User: What surface of the target does this nanobody cover? The target is a bacterial pyridoxamine 5'-phosphate oxidase family protein.

Target sequence: MAEFFDKIEDKHQRFIEEQPMFFIATACADGRVNLSPKGMDTFKVLSPNRFVYLDLTGSGNETAAHIKKDGRVTVMFNSYTRNPLILRLYGQGHVIRPGHLEFDELSSNFIERSGTRQFISVDVESVQTSCGYAVPLMEISGERDTLEKWATTKGKDGLKEYKKIKNSQSIDGFDTGLNDE

Starting nanobody: DVQLVESGGGLVQAGGSLRVSCAASGRTLDNFAMGWFRQAPGKEREFVAAISYSSGSTYYADSVKGRFTISRDSAKNTVYLQMNSLKPEDTAVYYCAAALTSLVFRLRQASSYDYWGQGTQVTVSS

The predicted pose of the binder on its target:
Amino acid sequence: MAEFFDKIEDKHQRFIEEQPMFFIATACADGRVNLSPKGMDTFKVLSPNRFVYLDLTGSGNETAAHIKKDGRVTVMFNSYTRNPLILRLYGQGHVIRPGHLEFDELSSNFIERSGTRQFISVDVESVQTSCGYAVPLMEISGERDTLEKWATTKGKDGLKEYKKIKNSQSIDGFDTGLNDE
Amino acid sequence: DVQLVESGGGLVQAGGSLRVSCAASGRTLDNFAMGWFRQAPGKEREFVAAISYSSGSTYYADSVKGRFTISRDSAKNTVYLQMNSLKPEDTAVYYCAAALTSLVFRLRQASSYDYWGQGTQVTVSS
């Protein structure tokens, strides 16, 4: 049975803290739907109606393009343990990059990472819980350090060049806003 | 840029109680998960207890569950470990630690903590 809430309540926040990963989905009227898995301790609830995640440099930048063009964001967490639950957060996204007023403050909430690209801040409009009875049981066996090592090897200048070449447009050709002034 | 200082250790008889404290300076603890670890002579440092930064949820090692309580006083920028029903095997140096992690499974791992205190000795006599 689905249940809806106006805000992230304490029980939702406890559940979020238990999950090693989450999924983010975005879309526009045109183009493909984006779905991305996220891990590495990048999610923080800032208030009952606002969360942020640290968006590390990666091969794509679809979320930023969709936020610029549309703004809708869905984040999903699901249980892998014997207590089933699916949690969905719906809201409007905003991209926060170096030079924005909030960037340094948000950065203080996260472990420092060389691959930091931007933050995705979401104003939460609706929270949904549902059963998740079909999701299998799983146990985390470890965390990867591959992305952090990759970013370290690239270095500051290499990451700047990589973002310019690979992260300026979505796979549908939509502007990500990475070079906006 | 956080400094942590433990206090309140000492000698206590088995079955007794003791409270150790961890005072922080430099930054408020409101944005940190906090943990207590302990290390007995000749042993590896082991997880004792943790409190999450956001929900205030608490987590304990099985060996101390029901006997120890971690708590936070934001006004004093201090974390406490109340230790009841102490046993000789609880004898150790107790370390306070702080981390920016929001993930529960990381709270049990010493490698997840960014700042550490110097430790305070707790000795439980039989």

Model: It covers the target's helical residues Q13, R14 and E17, the strand around F43 and K44, and the stretch from S108 to I111, along with loop residues P20, D41, I140 and E143. Numbering is sequential along each chain, with no antibody scheme. All structures and binding effects here are computed, not measured.

User: What does S to Y at position 52 of the binder do?

Model: Computed binding goes down sharply. This CDR2 serine hydrogen-bonds to target E17, and with tyrosine the nanobody cannot be placed reliably. The ring may be too large for the site.

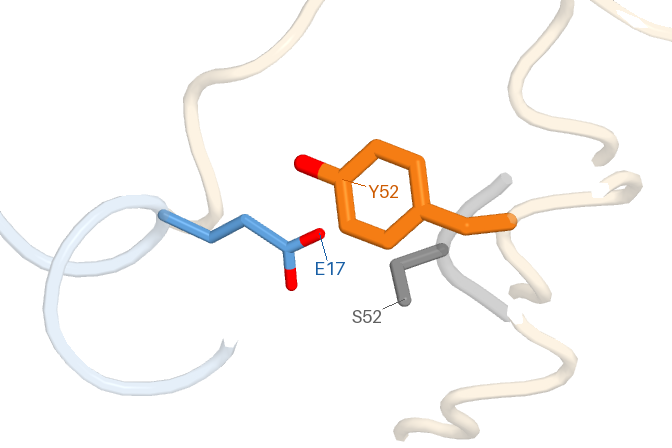
S to Y at position 52 beside target E17, with the old side chain gray, the new one orange and target residues blue. These views use one predicted model apiece and draw its polar contacts as dashes; only those that persist from model to model count as bonds in the text.

User: And L to E at position 103?

Model: Computed binding goes down. The CDR3 leucine rests against target D41. Glutamate keeps that contact but brings a negative charge near both D41 and target E143, so repulsion is the likely cost.

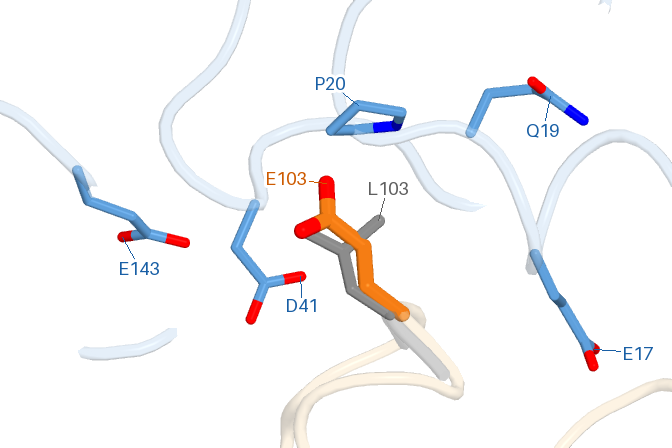
L to E at position 103, with target E17, Q19, P20, D41 and E143.

User: How does L to V at position 100 fare?

Model: It lowers computed binding. This CDR3 leucine lies against target N109, F110 and I111, while its backbone hydrogen-bonds to target K44. The mutant's placement is uncertain, but the shorter valine may fail to reach that patch.

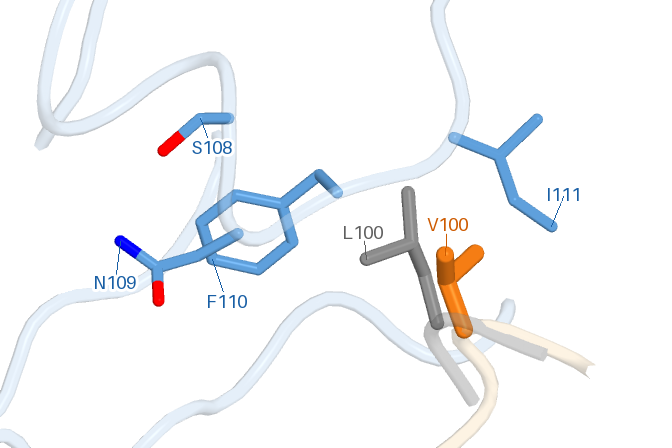
L to V at position 100, with target S108, N109, F110 and I111.

User: What about S to T at position 57?

Model: Computed binding stays about level. The CDR2 serine only grazes target R14. Threonine, with its extra methyl group, makes fuller contact to no evident benefit, so the working design keeps serine.

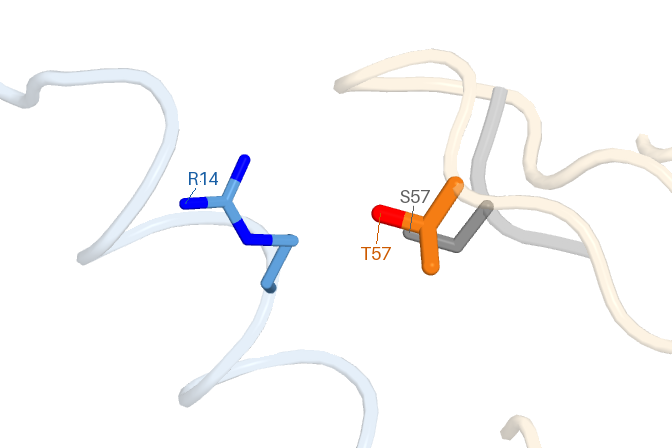
S to T at position 57, with target R14.

User: What happens with Y to W at position 53?

Model: There is little change in computed binding. The CDR2 tyrosine leans on target K44, whereas tryptophan finds no consistent partner on the target. The contacts do not explain why that loss is tolerated. Tyrosine stays.

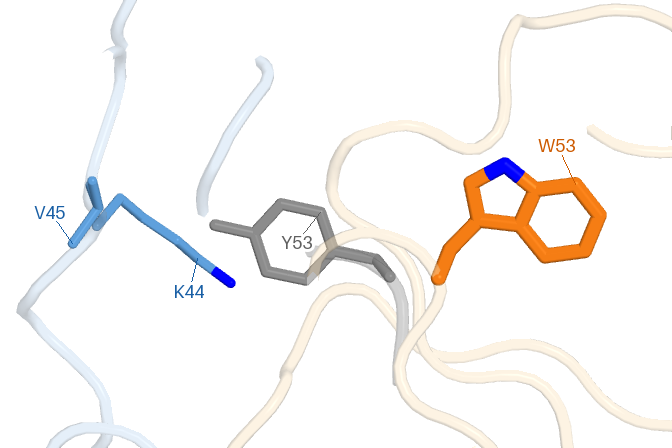
Y to W at position 53, with target K44 and V45.

User: And Y to E at position 53?

Model: Computed binding falls. Glutamate might seem a natural partner for target K44, which tyrosine touches, but the mutant has no dependable binding geometry. Since tryptophan is tolerated, a large ring may matter more here than an opposite charge.

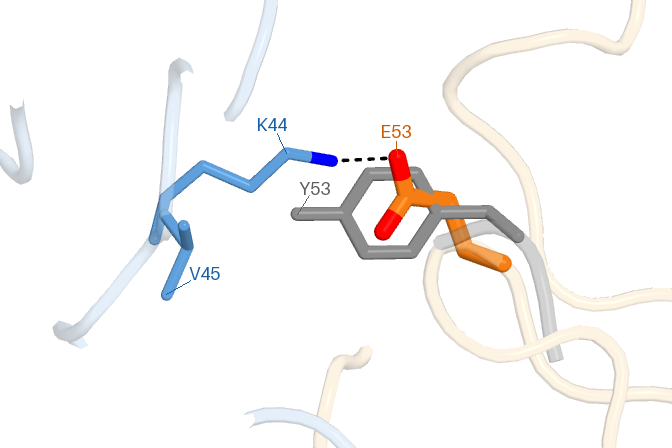
Y to E at position 53, with target K44 and V45.

User: What does S to V at position 54 do?

Model: It leaves computed binding about the same. The CDR2 serine touches target Q13 and hydrogen-bonds to Q13 and E17. Valine retains only the packing against Q13, suggesting that these bonds are dispensable or offset by nonpolar contact. The mutation is not kept.

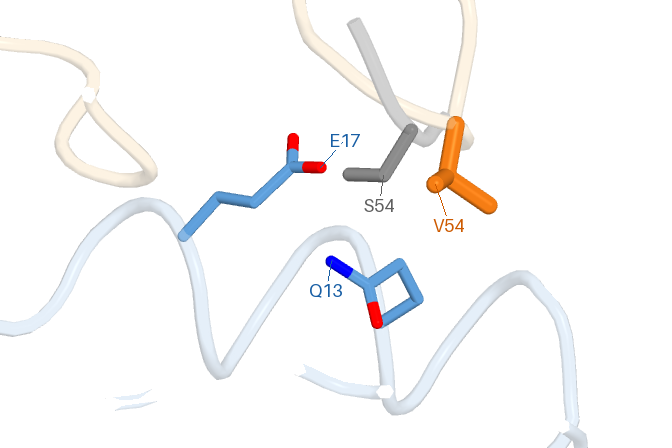
S to V at position 54, with target Q13 and E17.

User: How about S to E at position 52?

Model: Computed binding drops steeply. The hydroxyl that bonds to target E17 is gone, and no trustworthy arrangement of the complex emerges. A longer, negative side chain could both crowd and repel E17.

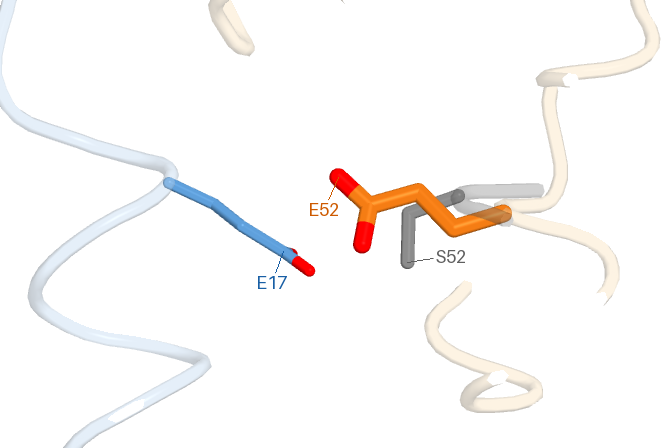
S to E at position 52, laid onto the earlier design's pose, with target E17.

User: And T to W at position 101?

Model: Computed binding goes down a long way. This CDR3 threonine hydrogen-bonds to target D41, while the mutant's contacts are too uncertain to describe. Losing the hydroxyl and adding a bulky ring could each contribute.

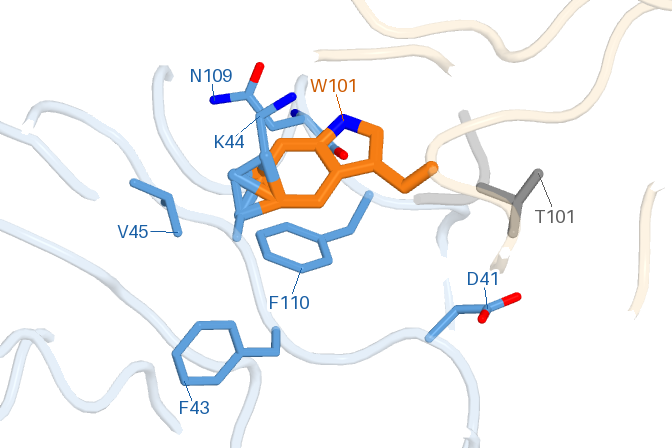
T to W at position 101, with target D41, F43, K44, V45, N109 and F110.

User: What comes of L to M at position 100?

Model: Computed binding holds roughly steady. Methionine preserves leucine's backbone bond to target K44 and its contacts with N109, F110 and I111, although binder R27 loses its bond to the backbone of target S108. Set beside valine, this suggests that the site needs nonpolar reach. The working design is still the starting sequence.

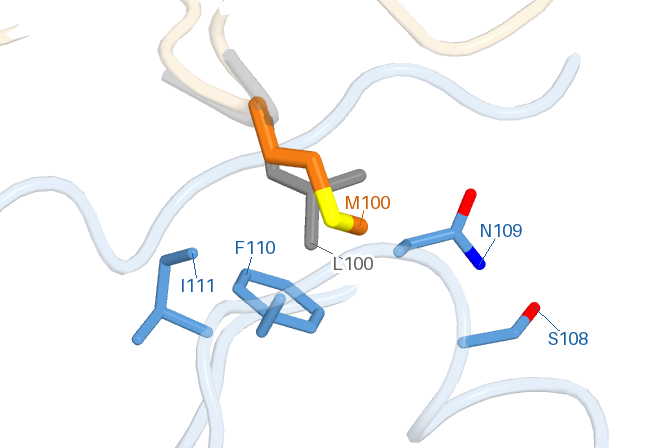
L to M at position 100, with target S108, N109, F110 and I111.

User: What about F to R at position 105?

Model: Computed binding goes up. The CDR3 phenylalanine sits against target P20, I140 and E143. Arginine still touches P20 and forms a salt bridge with E143, which probably suits this acidic area better. Elsewhere, binder R27 gains a hydrogen bond to target N109 and binder Y53 meets target E17. Binder R106 no longer packs against target D41 or lies near the positive target R113. R105 joins the working design.

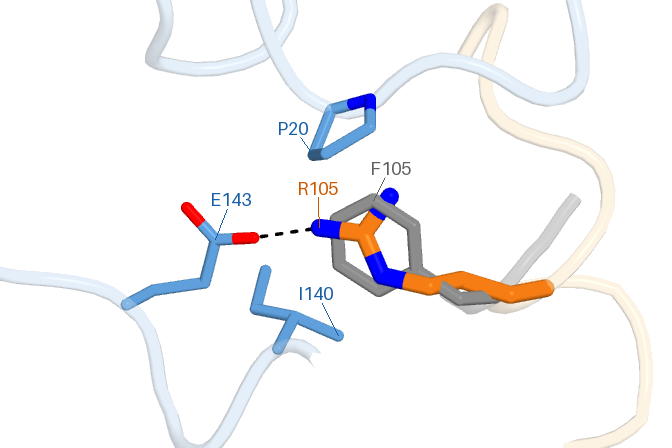
F to R at position 105, with target P20, I140 and E143.

User: How does S to L at position 102 fare?

Model: It sends computed binding down sharply. The CDR3 serine bonds through its backbone to target D41 and through its hydroxyl to the backbone of target F43. Leucine keeps only the D41 bond. Binder N31, Y53 and S55 also lose contact with target N109, E17 and Q13, respectively, so the added bulk may shift neighboring loops.

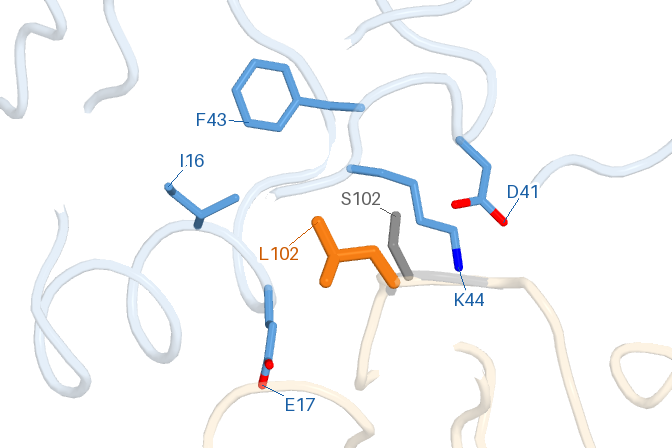
S to L at position 102, with target I16, E17, D41, F43 and K44.

User: And L to F at position 103?

Model: Computed binding declines. Where leucine touches target D41, phenylalanine lies against target E18, Q19 and P20. Binder N31 gains a hydrogen bond to target N109, but binder Y53 leaves target E17 and binder R105 loses its salt bridge to target E143. Those losses plausibly outweigh the new contacts.

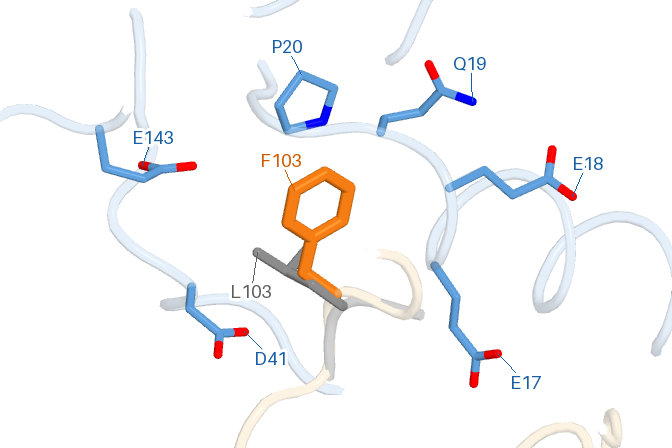
L to F at position 103, with target E17, E18, Q19, P20, D41 and E143.

User: What does S to T at position 54 do?

Model: Computed binding goes down. In the current working design, serine hydrogen-bonds to target Q13. Threonine keeps that bond and adds packing there, but binder Y53 and S57 lose contact with target E17 and R14, respectively. CDR2 may shift, though branching alone is a poor explanation, since valine is tolerated in the starting design.

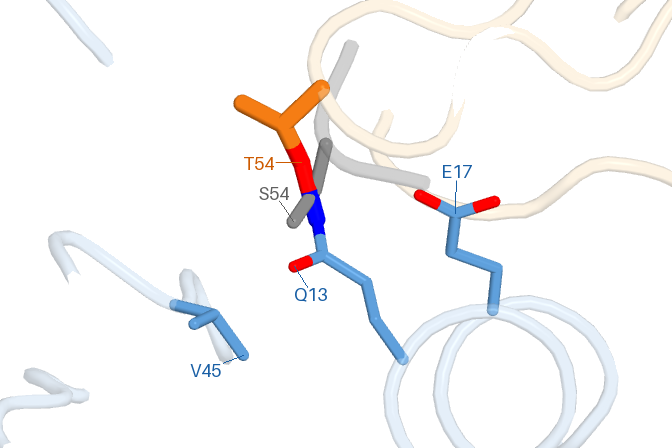
S to T at position 54, with target Q13, E17 and V45.

User: And S to L at position 54?

Model: Computed binding rises. Leucine trades serine's hydrogen bond to target Q13 for packing against Q13, E17 and V45, and its backbone bonds to E17. The binder's Y53 and S57 contacts are lost just as with threonine, but leucine's longer nonpolar reach seems to more than compensate, as neither valine nor threonine gets to target V45. The working design now carries L54 and R105.

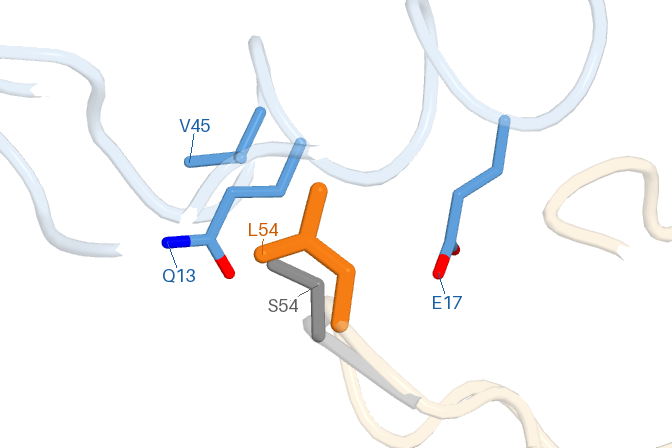
S to L at position 54, with target Q13, E17 and V45.

User: What happens with S to H at position 52?

Model: There is a large fall in computed binding. Histidine hydrogen-bonds to target E17 as serine does, and also presses against it. However, binder L54 loses its backbone bond and packing with E17, and binder S55 loses contact with target Q13. Together with tyrosine and glutamate, this suggests there is room only for a small residue.

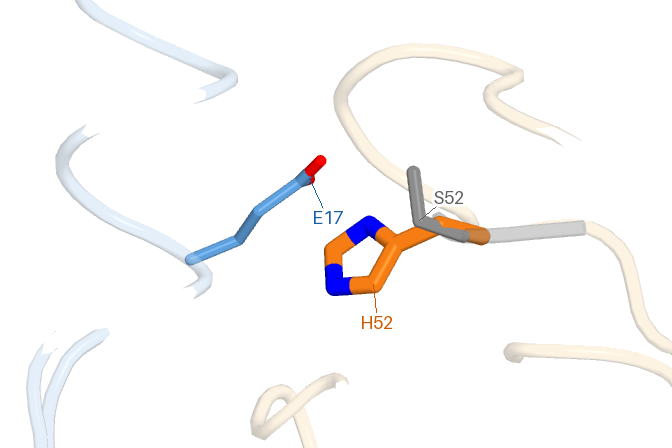
S to H at position 52, with target E17.

User: How about Y to G at position 53?

Model: Computed binding goes down heavily. Tyrosine here rests on target K44 and bonds to the backbone of target V45, while glycine makes no lasting contact. Binder S102 gains a bond to K44, but in CDR1, R27 loses its bond to target N109 and N31 loses its contacts with target K44 and N109. Removing the ring may loosen the loops, which would fit the tolerance for tryptophan.

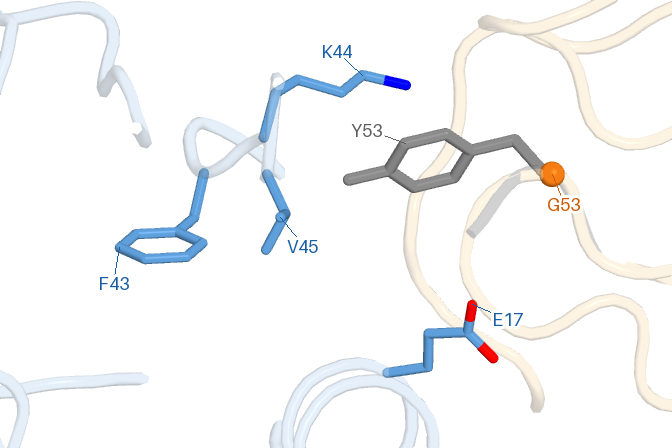
Y to G at position 53, with target E17, F43, K44 and V45.

User: And S to K at position 102?

Model: This mutation lowers computed binding. Lysine keeps the backbone bond to target D41 and swaps serine's bond to the target F43 backbone for one to the N109 backbone. It also lies against target K44, bringing like charges together. Binder N31 and L100 lose their backbone bonds to K44, though N31 gains a side-chain bond to it. The replacement bonds may explain why lysine costs less than leucine.

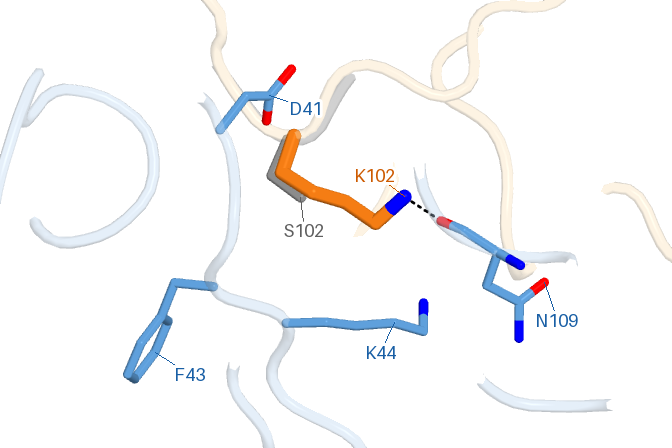
S to K at position 102, with target D41, F43, K44 and N109.

User: Which design is best overall?

Model: It is the working design with F to R at position 105 and S to L at position 54. Its computed binding is far above that of the start, and its interface is predicted with confidence.

Final nanobody: DVQLVESGGGLVQAGGSLRVSCAASGRTLDNFAMGWFRQAPGKEREFVAAISYLSGSTYYADSVKGRFTISRDSAKNTVYLQMNSLKPEDTAVYYCAAALTSLVRRLRQASSYDYWGQGTQVTVSS

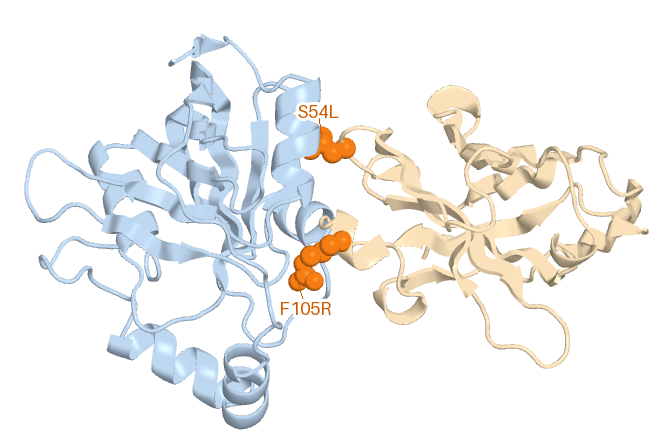
The whole final complex, with the target pale blue, the binder pale orange and the changed side chains, L54 and R105, as orange spheres.

User: What does this target want from a binder?

Model: The predictions favor positive charge facing the target's acidic loop residues, with binder R105 pairing with E143 and binder R106 with D41 and E143. They also favor nonpolar side chains with enough reach: leucine at binder position 54 against target Q13, E17 and V45, and leucine or methionine at 100 against target N109 to I111. Binder position 53 does best with a large aromatic ring, and 103 with leucine.

Small hydroxyl-bearing residues appear to anchor the interface, with binder S52 bonding to target E17, T101 to target D41, and S102 to the target F43 backbone. The predictions argue against enlarging any of these, even when a hydrogen bond survives. They also disfavor glutamate or glycine at 53, threonine at 54, valine at 100, and glutamate or phenylalanine at 103. On this surface, a new contact seems to help only when it outweighs what the neighboring residues lose.